# A nanobody against a metallopeptidase family protein from Bacillota

The target is a metallopeptidase family protein from Bacillota, possibly one domain of it, and the binder is a nanobody. Both chains are numbered sequentially.

Target sequence: MGNLNEKYTIDDVHDMLEEIADTIPDVLFEDLQGGIVLIESAKMHPKSINNNLYINGEYVRNNMYNLIRIYYGSIIKTKGHLPRQQFKDKLEEVLIHEFRHHIEFKCNDFSLIKEDKEYIKKYLERYGK

Starting nanobody: EVQLVESGGGLVEAGGSLRLSCVASGLTSRIRRLAWFRQVPGQEREFVSHIMLSSGSTYYADSVKGRFTISRDNAKNAMYLQMNELKPDDTAVYYCAALTAVYIDRGGRLGPIFWGQGTQVTVSS

Backbone model:
């Protein structure tokens, strides 16, 4: 899976994710108790035909222990051929997509104050919708 | 290098209180959270509580919410866990941890996470 023949090792991807996370406002990490977990294996979509539909990331809500999973095995199989910056851009797209789910869940929470909701809205506008 | 040293564990009767301390040094700019985990022999380490370094926001596992309070003293580079209304089920080795935003899960083995040595808490009935 994450072997010496891959263009990007799991440690390379971990470092890229940390660089991306450095750009994410700290308020968006609130209530993400499990953080961002980079998982070595791939995950196949249950409706995959000919094993061609991979799940790259998912947002997990687990009763006060919310986390984002990023599947290294899936991302390498689908994007691992790309040049480094293009690969990192795709990795960012995957991570921000999962953060959108977290943020949308938080935005439905009455306990969020107006300033937090405006901050989250502004951040989401960076990525469209 | 990141160093975490726990203290304050001990034996206490059910319903009692303990305060754990963790002195942290060498924290890098990527450390986002300081946390308490606990472990019963033969089980995986269980999340207890964490504090976000930037905002001071706190989070608690359901099993300890309302009974435990995490806090930080920046002047002393220390983190605390005030444990009240202790139950026999709280018996465990308690670990201080420092975490970045991202960690790798290799079949249940998590890293990189910076761990302290642990301090034993025993709650007798």
């Amino acid at each position: 899976m994450g072997n010496l023949n891959e263009k990007y090792t799991i440690d390379d991807v971990h470092d890229m994710l940390e660089e991306i996370a450095d750009t994410i406002p700290d308020v968006l990490f609130e209530d993400l108790q499990g953080g961002i977990v980079l998982i070595e294996s791939a995950k196949m979509h249950p409706k995959s035909i000919n094993n061609n539909l991979y799940i790259n990331g998912e947002y997990v809500r687990n009763n006060m222990y919310n986390l984002i999973r990023i599947y290294y095995g899936s991302i390498i199989k689908t994007k691992g051929h790309l040049p480094r910056q293009q690969f990192k851009d795709k990795l960012e797209e995957v991570l921000i997509h999962e953060f959108r789910h977290h943020i949308e869940f938080k935005c439905n929470d009455f306990s969020l104050i107006k300033e937090d909701k405006e901050y989250i809205k502004k951040y989401l506008e960076r990525y469209g919708k | 290098e990141v160093q975490l040293v726990e203290s304050g564990g001990g034996l206490v009767e059910a319903g009692g209180s303990l305060r754990l301390s963790c002195v942290a040094s060498g924290l890098t700019s990527r450390i986002r959270r300081l946390a308490w985990f606990r472990q019963v022999p033969g089980q995986e380490r269980e999340f207890v509580s964490h504090i976000m370094l930037s905002s001071g926001s706190t989070y608690y596992a359901d099993s300890v919410k309302g009974r435990f309070t995490i806090s930080r003293d920046n002047a002393k580079n220390a983190m605390y866990l005030q444990m009240n209304e202790l139950k026999p089920d709280d018996t465990a080795v308690y670990y201080c941890a420092a975490l970045t935003a991202v960690y790798i899960d290799r079949g249940g083995r998590l890293g990189p996470i910076f761990w302290g040595q642990g301090t034993q808490v025993t709650v007798s009935s």

Everything below is computed: the structures are models, and each verdict comes from a structure prediction model's view of the interface, not from an assay.

## R32V

When R32V was introduced, the complex with the target was predicted to be weaker, so the starting design remained the baseline. R32 sits in CDR1, facing an acidic patch on the target's helices. In the baseline, its side chain formed a salt bridge with the target's D26, hydrogen-bonded to the backbone of A21 and packed against F29. V32 made no lasting contact with the target. The binder's F47 picked up packing on Q33 and S55 a hydrogen bond to D26, but H50 and P112 lost their packing on Q33 and H14. The likely reason is charge: valine is neutral and cannot pair with an aspartate.

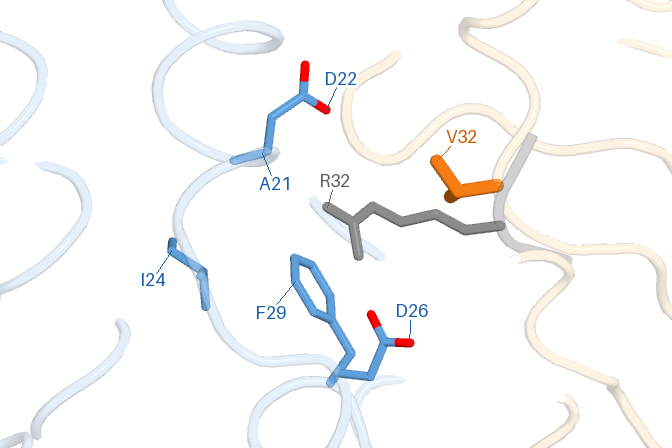
Close-up of R32V, with the old side chain in gray, the new one in orange and the target's residues, including A21, D26 and F29, in blue. Throughout, dashed lines are the polar contacts of just the one model drawn; the description keeps to bonds found in a majority of the models.

## V102K + R106F

V102K + R106F was predicted to weaken binding by a large margin, and neither mutation was kept. Both positions are in CDR3. V102 packed against the target's H14, L17, E18 and I36, with its backbone hydrogen-bonded to H14 and E18, while R106 formed a salt bridge with D11. In the mutant, the model could not place either new residue reliably, so no replacement contacts can be described. Plausibly, a charged lysine suited the largely nonpolar site around L17 and I36 poorly, and phenylalanine had no charge to offer D11. The two effects cannot be separated here.

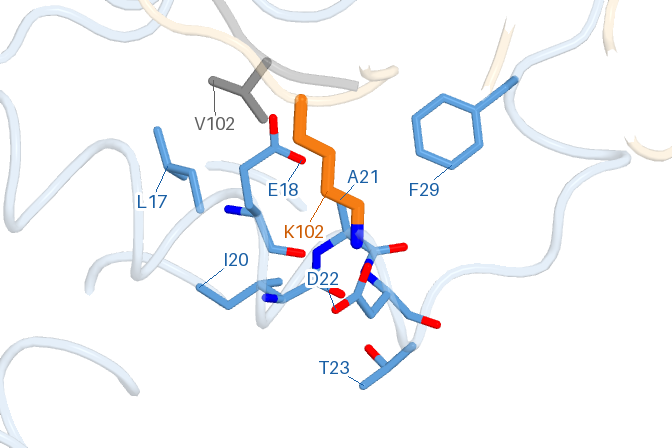
Close-up of V102K, laid onto the earlier design's pose, with L17, E18, A21 and F29 among the target residues drawn.

## S57H

The S57H mutant was modelled as no real change from the baseline, which stayed as it was. S57, in CDR2, packed on the target's E30. H57 kept that packing and added a hydrogen bond to E30. Elsewhere, F47 gained packing on Q33, M52 gained packing on D26 and Y59 gained a hydrogen bond to Q33, while P112 lost its packing on H14. The extra contacts brought no predicted benefit, and the contact list does not say why.

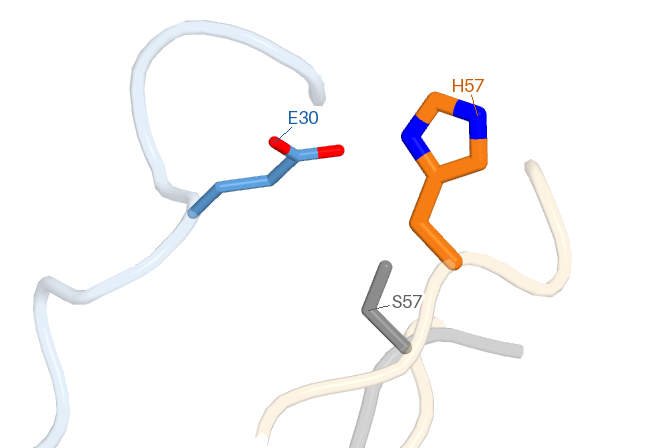
Close-up of S57H beside the target's E30.

## S57G

Judged against the baseline, the S57G mutant's predicted hold on the target was firmer, and S57G was carried forward. Glycine has no side chain, so position 57 now had only marginal contact with the target's E30. In its neighborhood, R32 gained a hydrogen bond to the backbone of I24, R45's backbone gained one to Y65, and F47 packed on Q33 as H50 stopped doing so. One inference is that this spot in CDR2 gains more from small size than from reaching E30, since the histidine that touched E30 more had brought no gain.

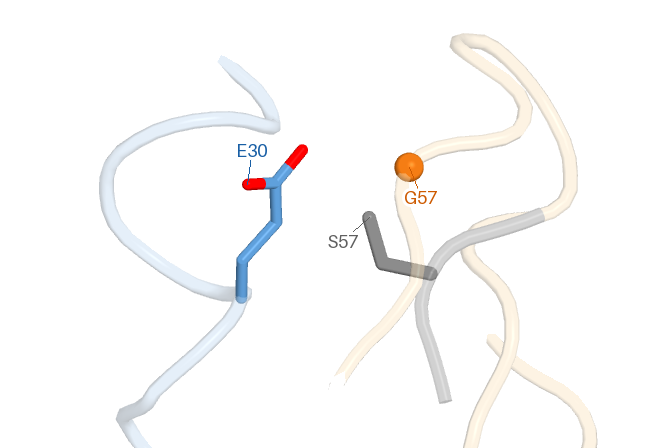
Close-up of S57G beside the target's E30.

## T28S + Y103T

When T28S + Y103T was introduced, the complex with the target was predicted to be weaker, and the baseline, now carrying G57, was retained. T28 in CDR1 had no steady contact with the target, and neither did S28. Y103, in CDR3, paired through its backbone with the target strand at I36 and L38, and T103 preserved that pairing. The recorded losses lay elsewhere: the backbone hydrogen bonds from R45 and F47 to Y65, and E46's packing on M64. Nothing at the mutated positions clearly explains the result, and the pair does not show which mutation mattered.

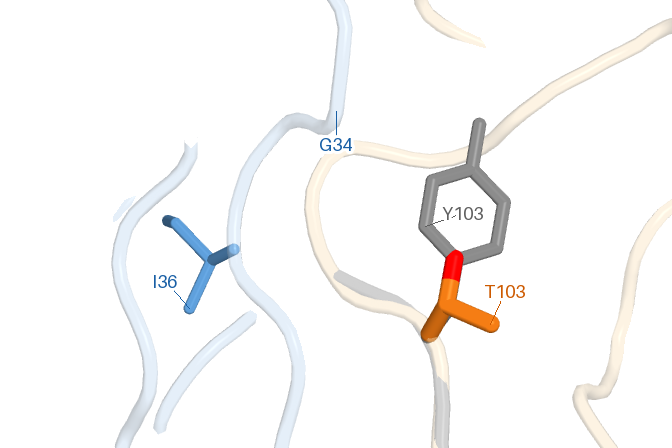
Close-up of Y103T near the target's G34 and I36.

## I104F

I104F was predicted to weaken binding, and I104 stayed in the baseline. This CDR3 residue packed on the target's I10, H14 and L38, bridging a helix and a strand. F104 packed on L38 alone. S54 gained a hydrogen bond to D26, but R45 lost its bond to Y65, and H50 lost both its hydrogen bond to the backbone of E30 and its packing there. The larger aromatic ring probably fitted this nonpolar site less well than the compact isoleucine.

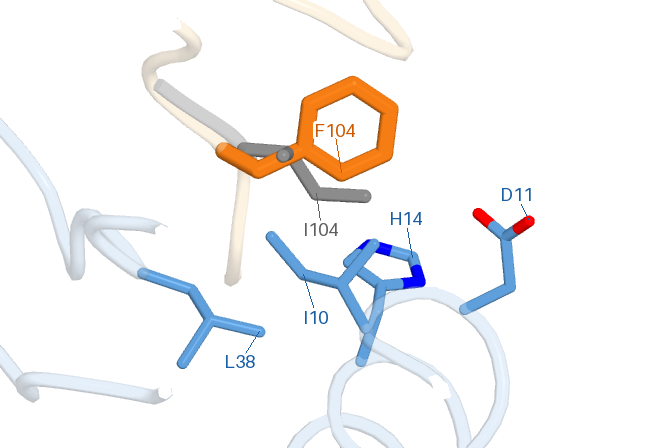
Close-up of I104F, with the target's I10, D11, H14 and L38.

## H50W + R106W

The H50W + R106W mutant was modelled as a step back from the baseline, and neither mutation was adopted. H50, in CDR2, hydrogen-bonded to the backbone of the target's E30 and packed on that residue; W50 packed on Q33 instead. R106 had its salt bridge with D11, whereas W106 made only slight contact with I10, D11 and E40. Y103 gained packing on I36, but R32, R33 and S55 lost hydrogen bonds to I24, Q33 and D26. Losing the positive charge opposite D11 is a plausible cause, though the H50W change could equally have contributed.

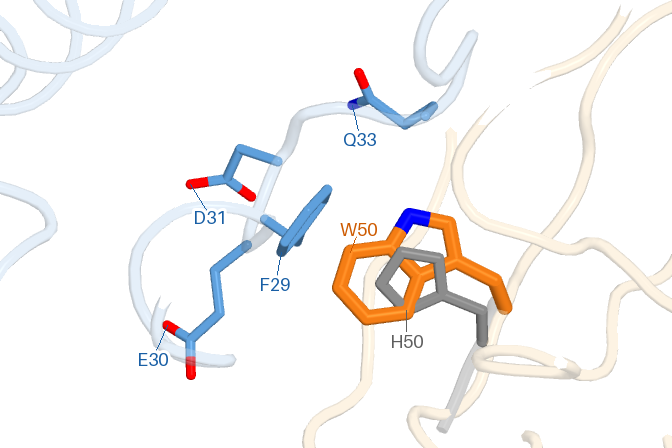
Close-up of H50W, with the target's F29, E30, D31 and Q33.

## V102I

Judged against the baseline, the V102I mutant's predicted hold on the target was much looser, so V102 was kept. Yet the local contacts were unchanged: I102 still packed on the target's H14, L17, E18 and I36, with its backbone bonded to H14 and E18. The losses were at a distance, in the hydrogen bonds from R32 to I24, R33 to Q33 and R45 to Y65, while H50, Y59 and K65 gained contacts. These mixed shifts do not account for so large a drop.

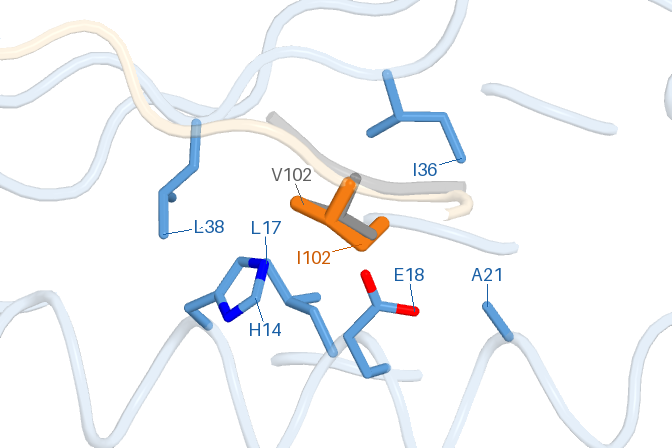
Close-up of V102I, with H14, L17, E18 and I36 among the target residues drawn.

## D105N

When D105N was introduced, the complex with the target was predicted to be essentially no different, and the baseline kept D105. This CDR3 residue paired through its backbone with the target's L38 and E40 and packed on I39. N105 held only the pairing with L38. H50 gained packing on Q33, and R45 lost its bond to Y65. Asparagine is similar in size but uncharged, so the negative charge here seems to matter little.

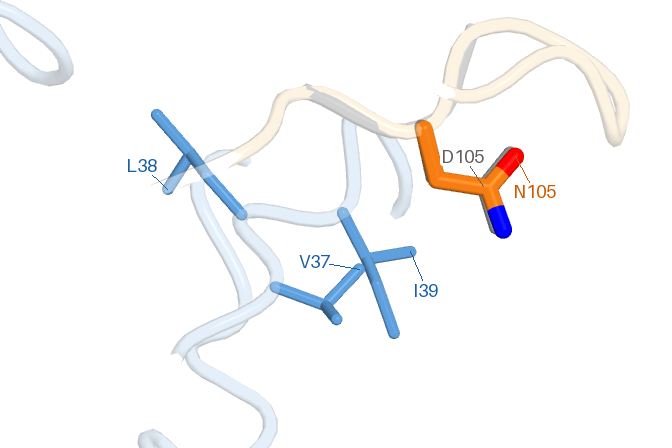
Close-up of D105N beside the target's V37, L38 and I39.

## V102I + G111E

V102I + G111E had no appreciable predicted effect on binding, and the baseline did not change. I102 again reproduced every contact V102 had made with the target. G111, also in CDR3, had no steady target contact, and E111 had none either. R45 and F47 lost their backbone bonds to Y65, and E46 its packing on M64. V102I alone had fared far worse, and the contacts do not explain why the pair did not.

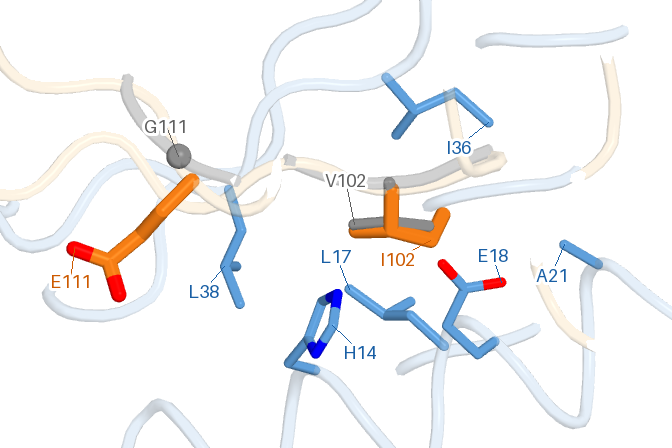
Close-up of V102I + G111E, with H14, L17, E18 and I36 among the target residues drawn.

## R30K + L110V

The R30K + L110V mutant was modelled as level with the baseline, which was left alone. In CDR1, R30 packed on the target's E18 and formed a salt bridge with D22; K30 formed one with D15 instead. L110, in CDR3, had only slight contact with V37, and V110 had no steady contact. R45 again lost its bond to Y65. Lysine keeps arginine's positive charge, which probably let it find another acidic partner on the same helical face.

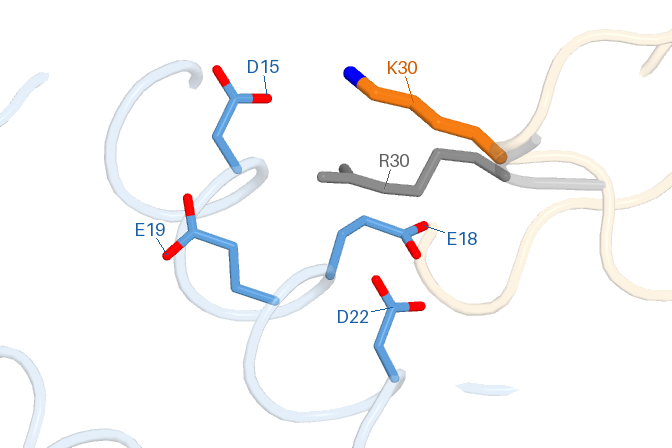
Close-up of R30K among the target's acidic residues D15, E18, E19 and D22.

## R30K + R33Y

Judged against the baseline, the R30K + R33Y mutant's predicted hold on the target was far looser, and neither mutation was carried forward. This time K30 had only marginal contact with E18 and D22. R33, also in CDR1, had packed on the target's Q33 and hydrogen-bonded to its backbone; Y33's side chain bonded to the backbone of F29 instead. R32, H50 and S54 gained contacts, but R32, R45 and H50 also lost hydrogen bonds. Because R30K had been tolerated alongside L110V, suspicion falls on R33Y, though it was never tested alone.

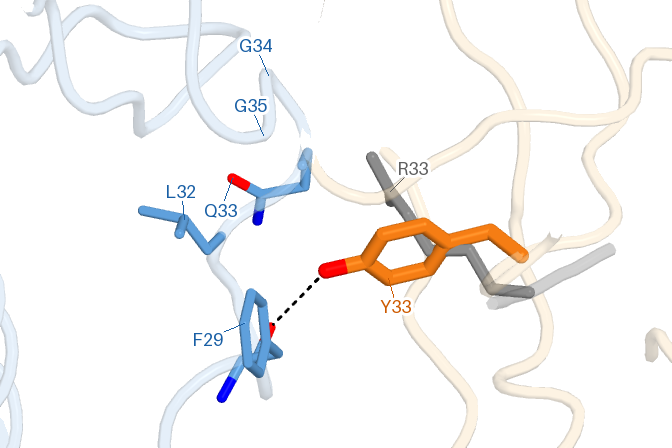
Close-up of R33Y, with the target's F29, L32, Q33, G34 and G35.

## M52Y

When M52Y was introduced, the complex with the target was predicted to be weaker, and M52 stayed in the baseline. M52, in CDR2, packed on the target's D26 and F29. Y52 kept to F29, packing on it and hydrogen-bonding to its backbone, but lost D26. R32, R45 and F47 lost contacts with I24, Y65 and Q33. The bulkier, more polar tyrosine was probably a poorer match than methionine's slim nonpolar chain.

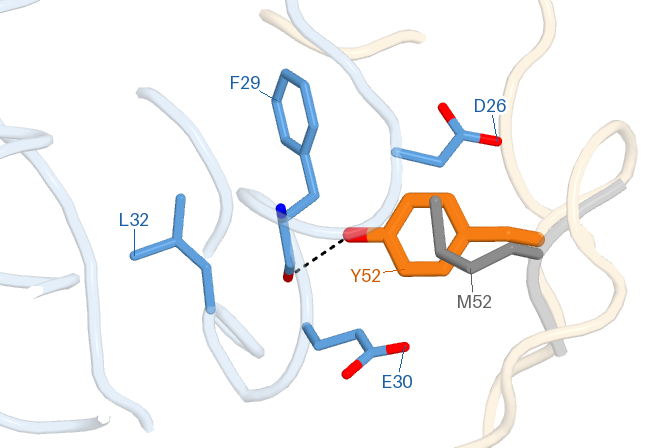
Close-up of M52Y, with the target's D26, F29, E30 and L32.

## R32G

R32G was predicted to weaken binding severely, and R32 was retained. In this baseline, R32's side chain hydrogen-bonded to the backbones of the target's A21 and I24, formed a salt bridge with D26 and packed on F29. G32 kept none of this, and the modelled binder shifted on the target. R33, R45 and E46 lost contacts too. As with valine, the likeliest reason is the missing positive charge beside the acidic patch.

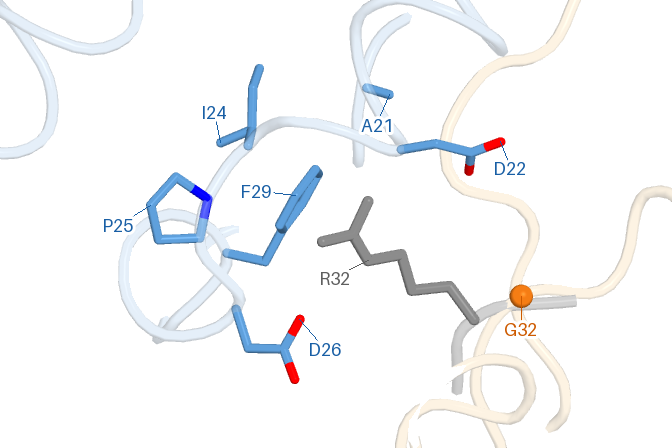
Close-up of R32G, with A21, D22, I24, D26 and F29 among the target residues drawn.

## S54T + G57A

The S54T + G57A mutant was modelled as a regression from the baseline, which kept S54 and G57. Both positions are in CDR2, and both gained local contact: T54 hydrogen-bonded to the target's D26, and A57 packed on E30. R33 also gained a bond to the backbone of L32. Against that, R45 and F47 lost their backbone bonds to Y65, and H50 its packing on E30. Even alanine's small side chain may be unwelcome at 57, but S54T could share the blame.

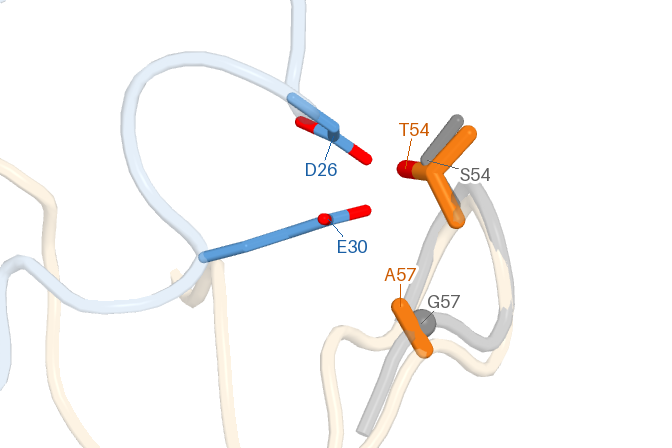
Close-up of S54T + G57A beside the target's D26 and E30.

## T100S + A101F

Judged against the baseline, the T100S + A101F mutant's predicted hold on the target was firmer, and both mutations were carried forward. In CDR3, S100 made the same slight contact with the target's E18 as T100 had. F101 kept A101's backbone pairing with I36 and its packing on F29. R32 exchanged its contacts with A21, I24 and F29 for a salt bridge with D22, while H50 packed on Q33 and L110 on V37. A large aromatic side chain beside F29 plausibly helped, but the pair was not separated.

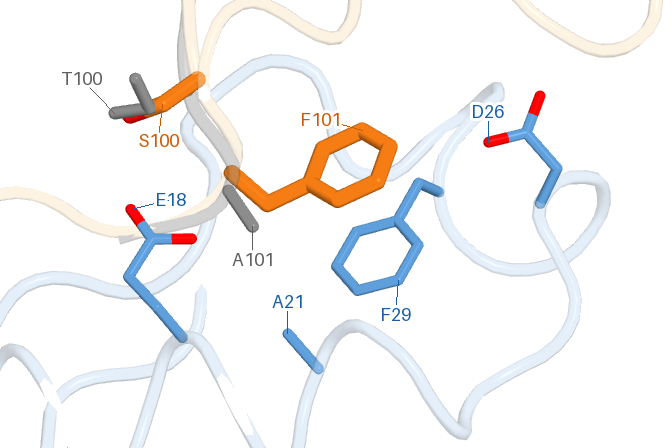
Close-up of T100S + A101F, with the target's E18, A21, D26 and F29.

## M52I + Y103L

When M52I + Y103L was introduced, the complex with the target was predicted to be tighter, and both mutations joined the design. I52 packed on the target's D26, F29 and E30, where M52 had reached only the last two. L103 kept the backbone pairing with I36 and L38. S54 gained a hydrogen bond to D26, S100 one to E18, and Y59 packing on Q33, while H50 lost its packing on E30. Isoleucine's compact nonpolar side chain probably suits the site beside F29, although Y103L may have contributed.

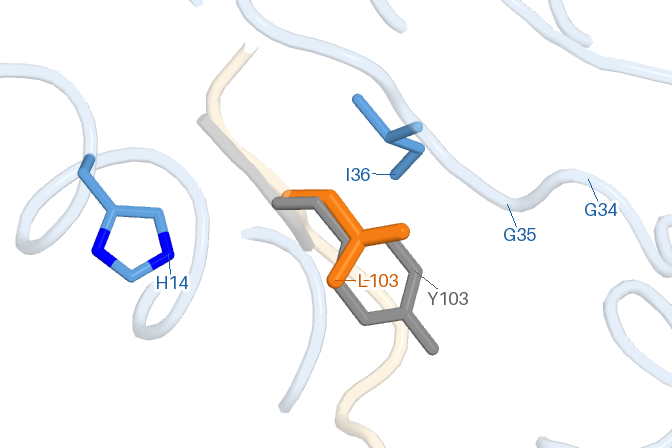
Close-up of Y103L, with the target's H14, G34, G35 and I36.

## The final design

The overall best was this last mutant, carrying M52I, S57G, T100S, A101F and Y103L, and it was predicted to bind far better than the starting nanobody.

Final nanobody: EVQLVESGGGLVEAGGSLRLSCVASGLTSRIRRLAWFRQVPGQEREFVSHIILSSGGTYYADSVKGRFTISRDNAKNAMYLQMNELKPDDTAVYYCAALSFVLIDRGGRLGPIFWGQGTQVTVSS

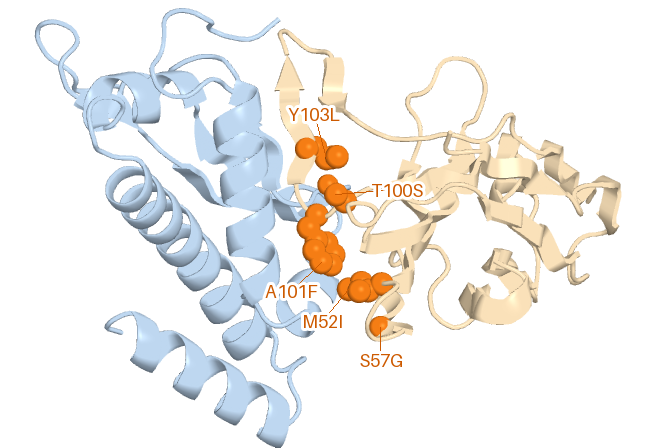
The whole final complex, with the target in pale blue, the binder in pale orange and the side chains that differ from the start as orange spheres.

## What this target wants from a binder

The predictions favor positive charge opposite the target's acidic helical face. Position 32 has the clearest case for arginine: both valine and glycine weakened the modelled complex. Position 30 tolerated lysine in one pair but not in another. R33 and R106 are best kept, though their replacements were tried only in combinations.

CDR3 should keep its backbone pairing with the target strand at I36 and L38. Along it, position 104 favors isoleucine over phenylalanine, and 105 accepts asparagine as readily as aspartate. Valine is the safe choice at 102, where isoleucine gave conflicting results. Phenylalanine at 101 and leucine at 103 each arrived in a favorable pair, so their individual worth is unproven.

In CDR2, position 52 calls for a nonpolar side chain next to F29: tyrosine was worse, and isoleucine came with an improvement, though alongside Y103L. Position 57 favors glycine. Adding contact with E30 there did not help.

What to avoid, on these predictions, is giving up the arginine at 32, putting bulky aromatics at 52 or 104, and judging a mutation by its new contacts alone.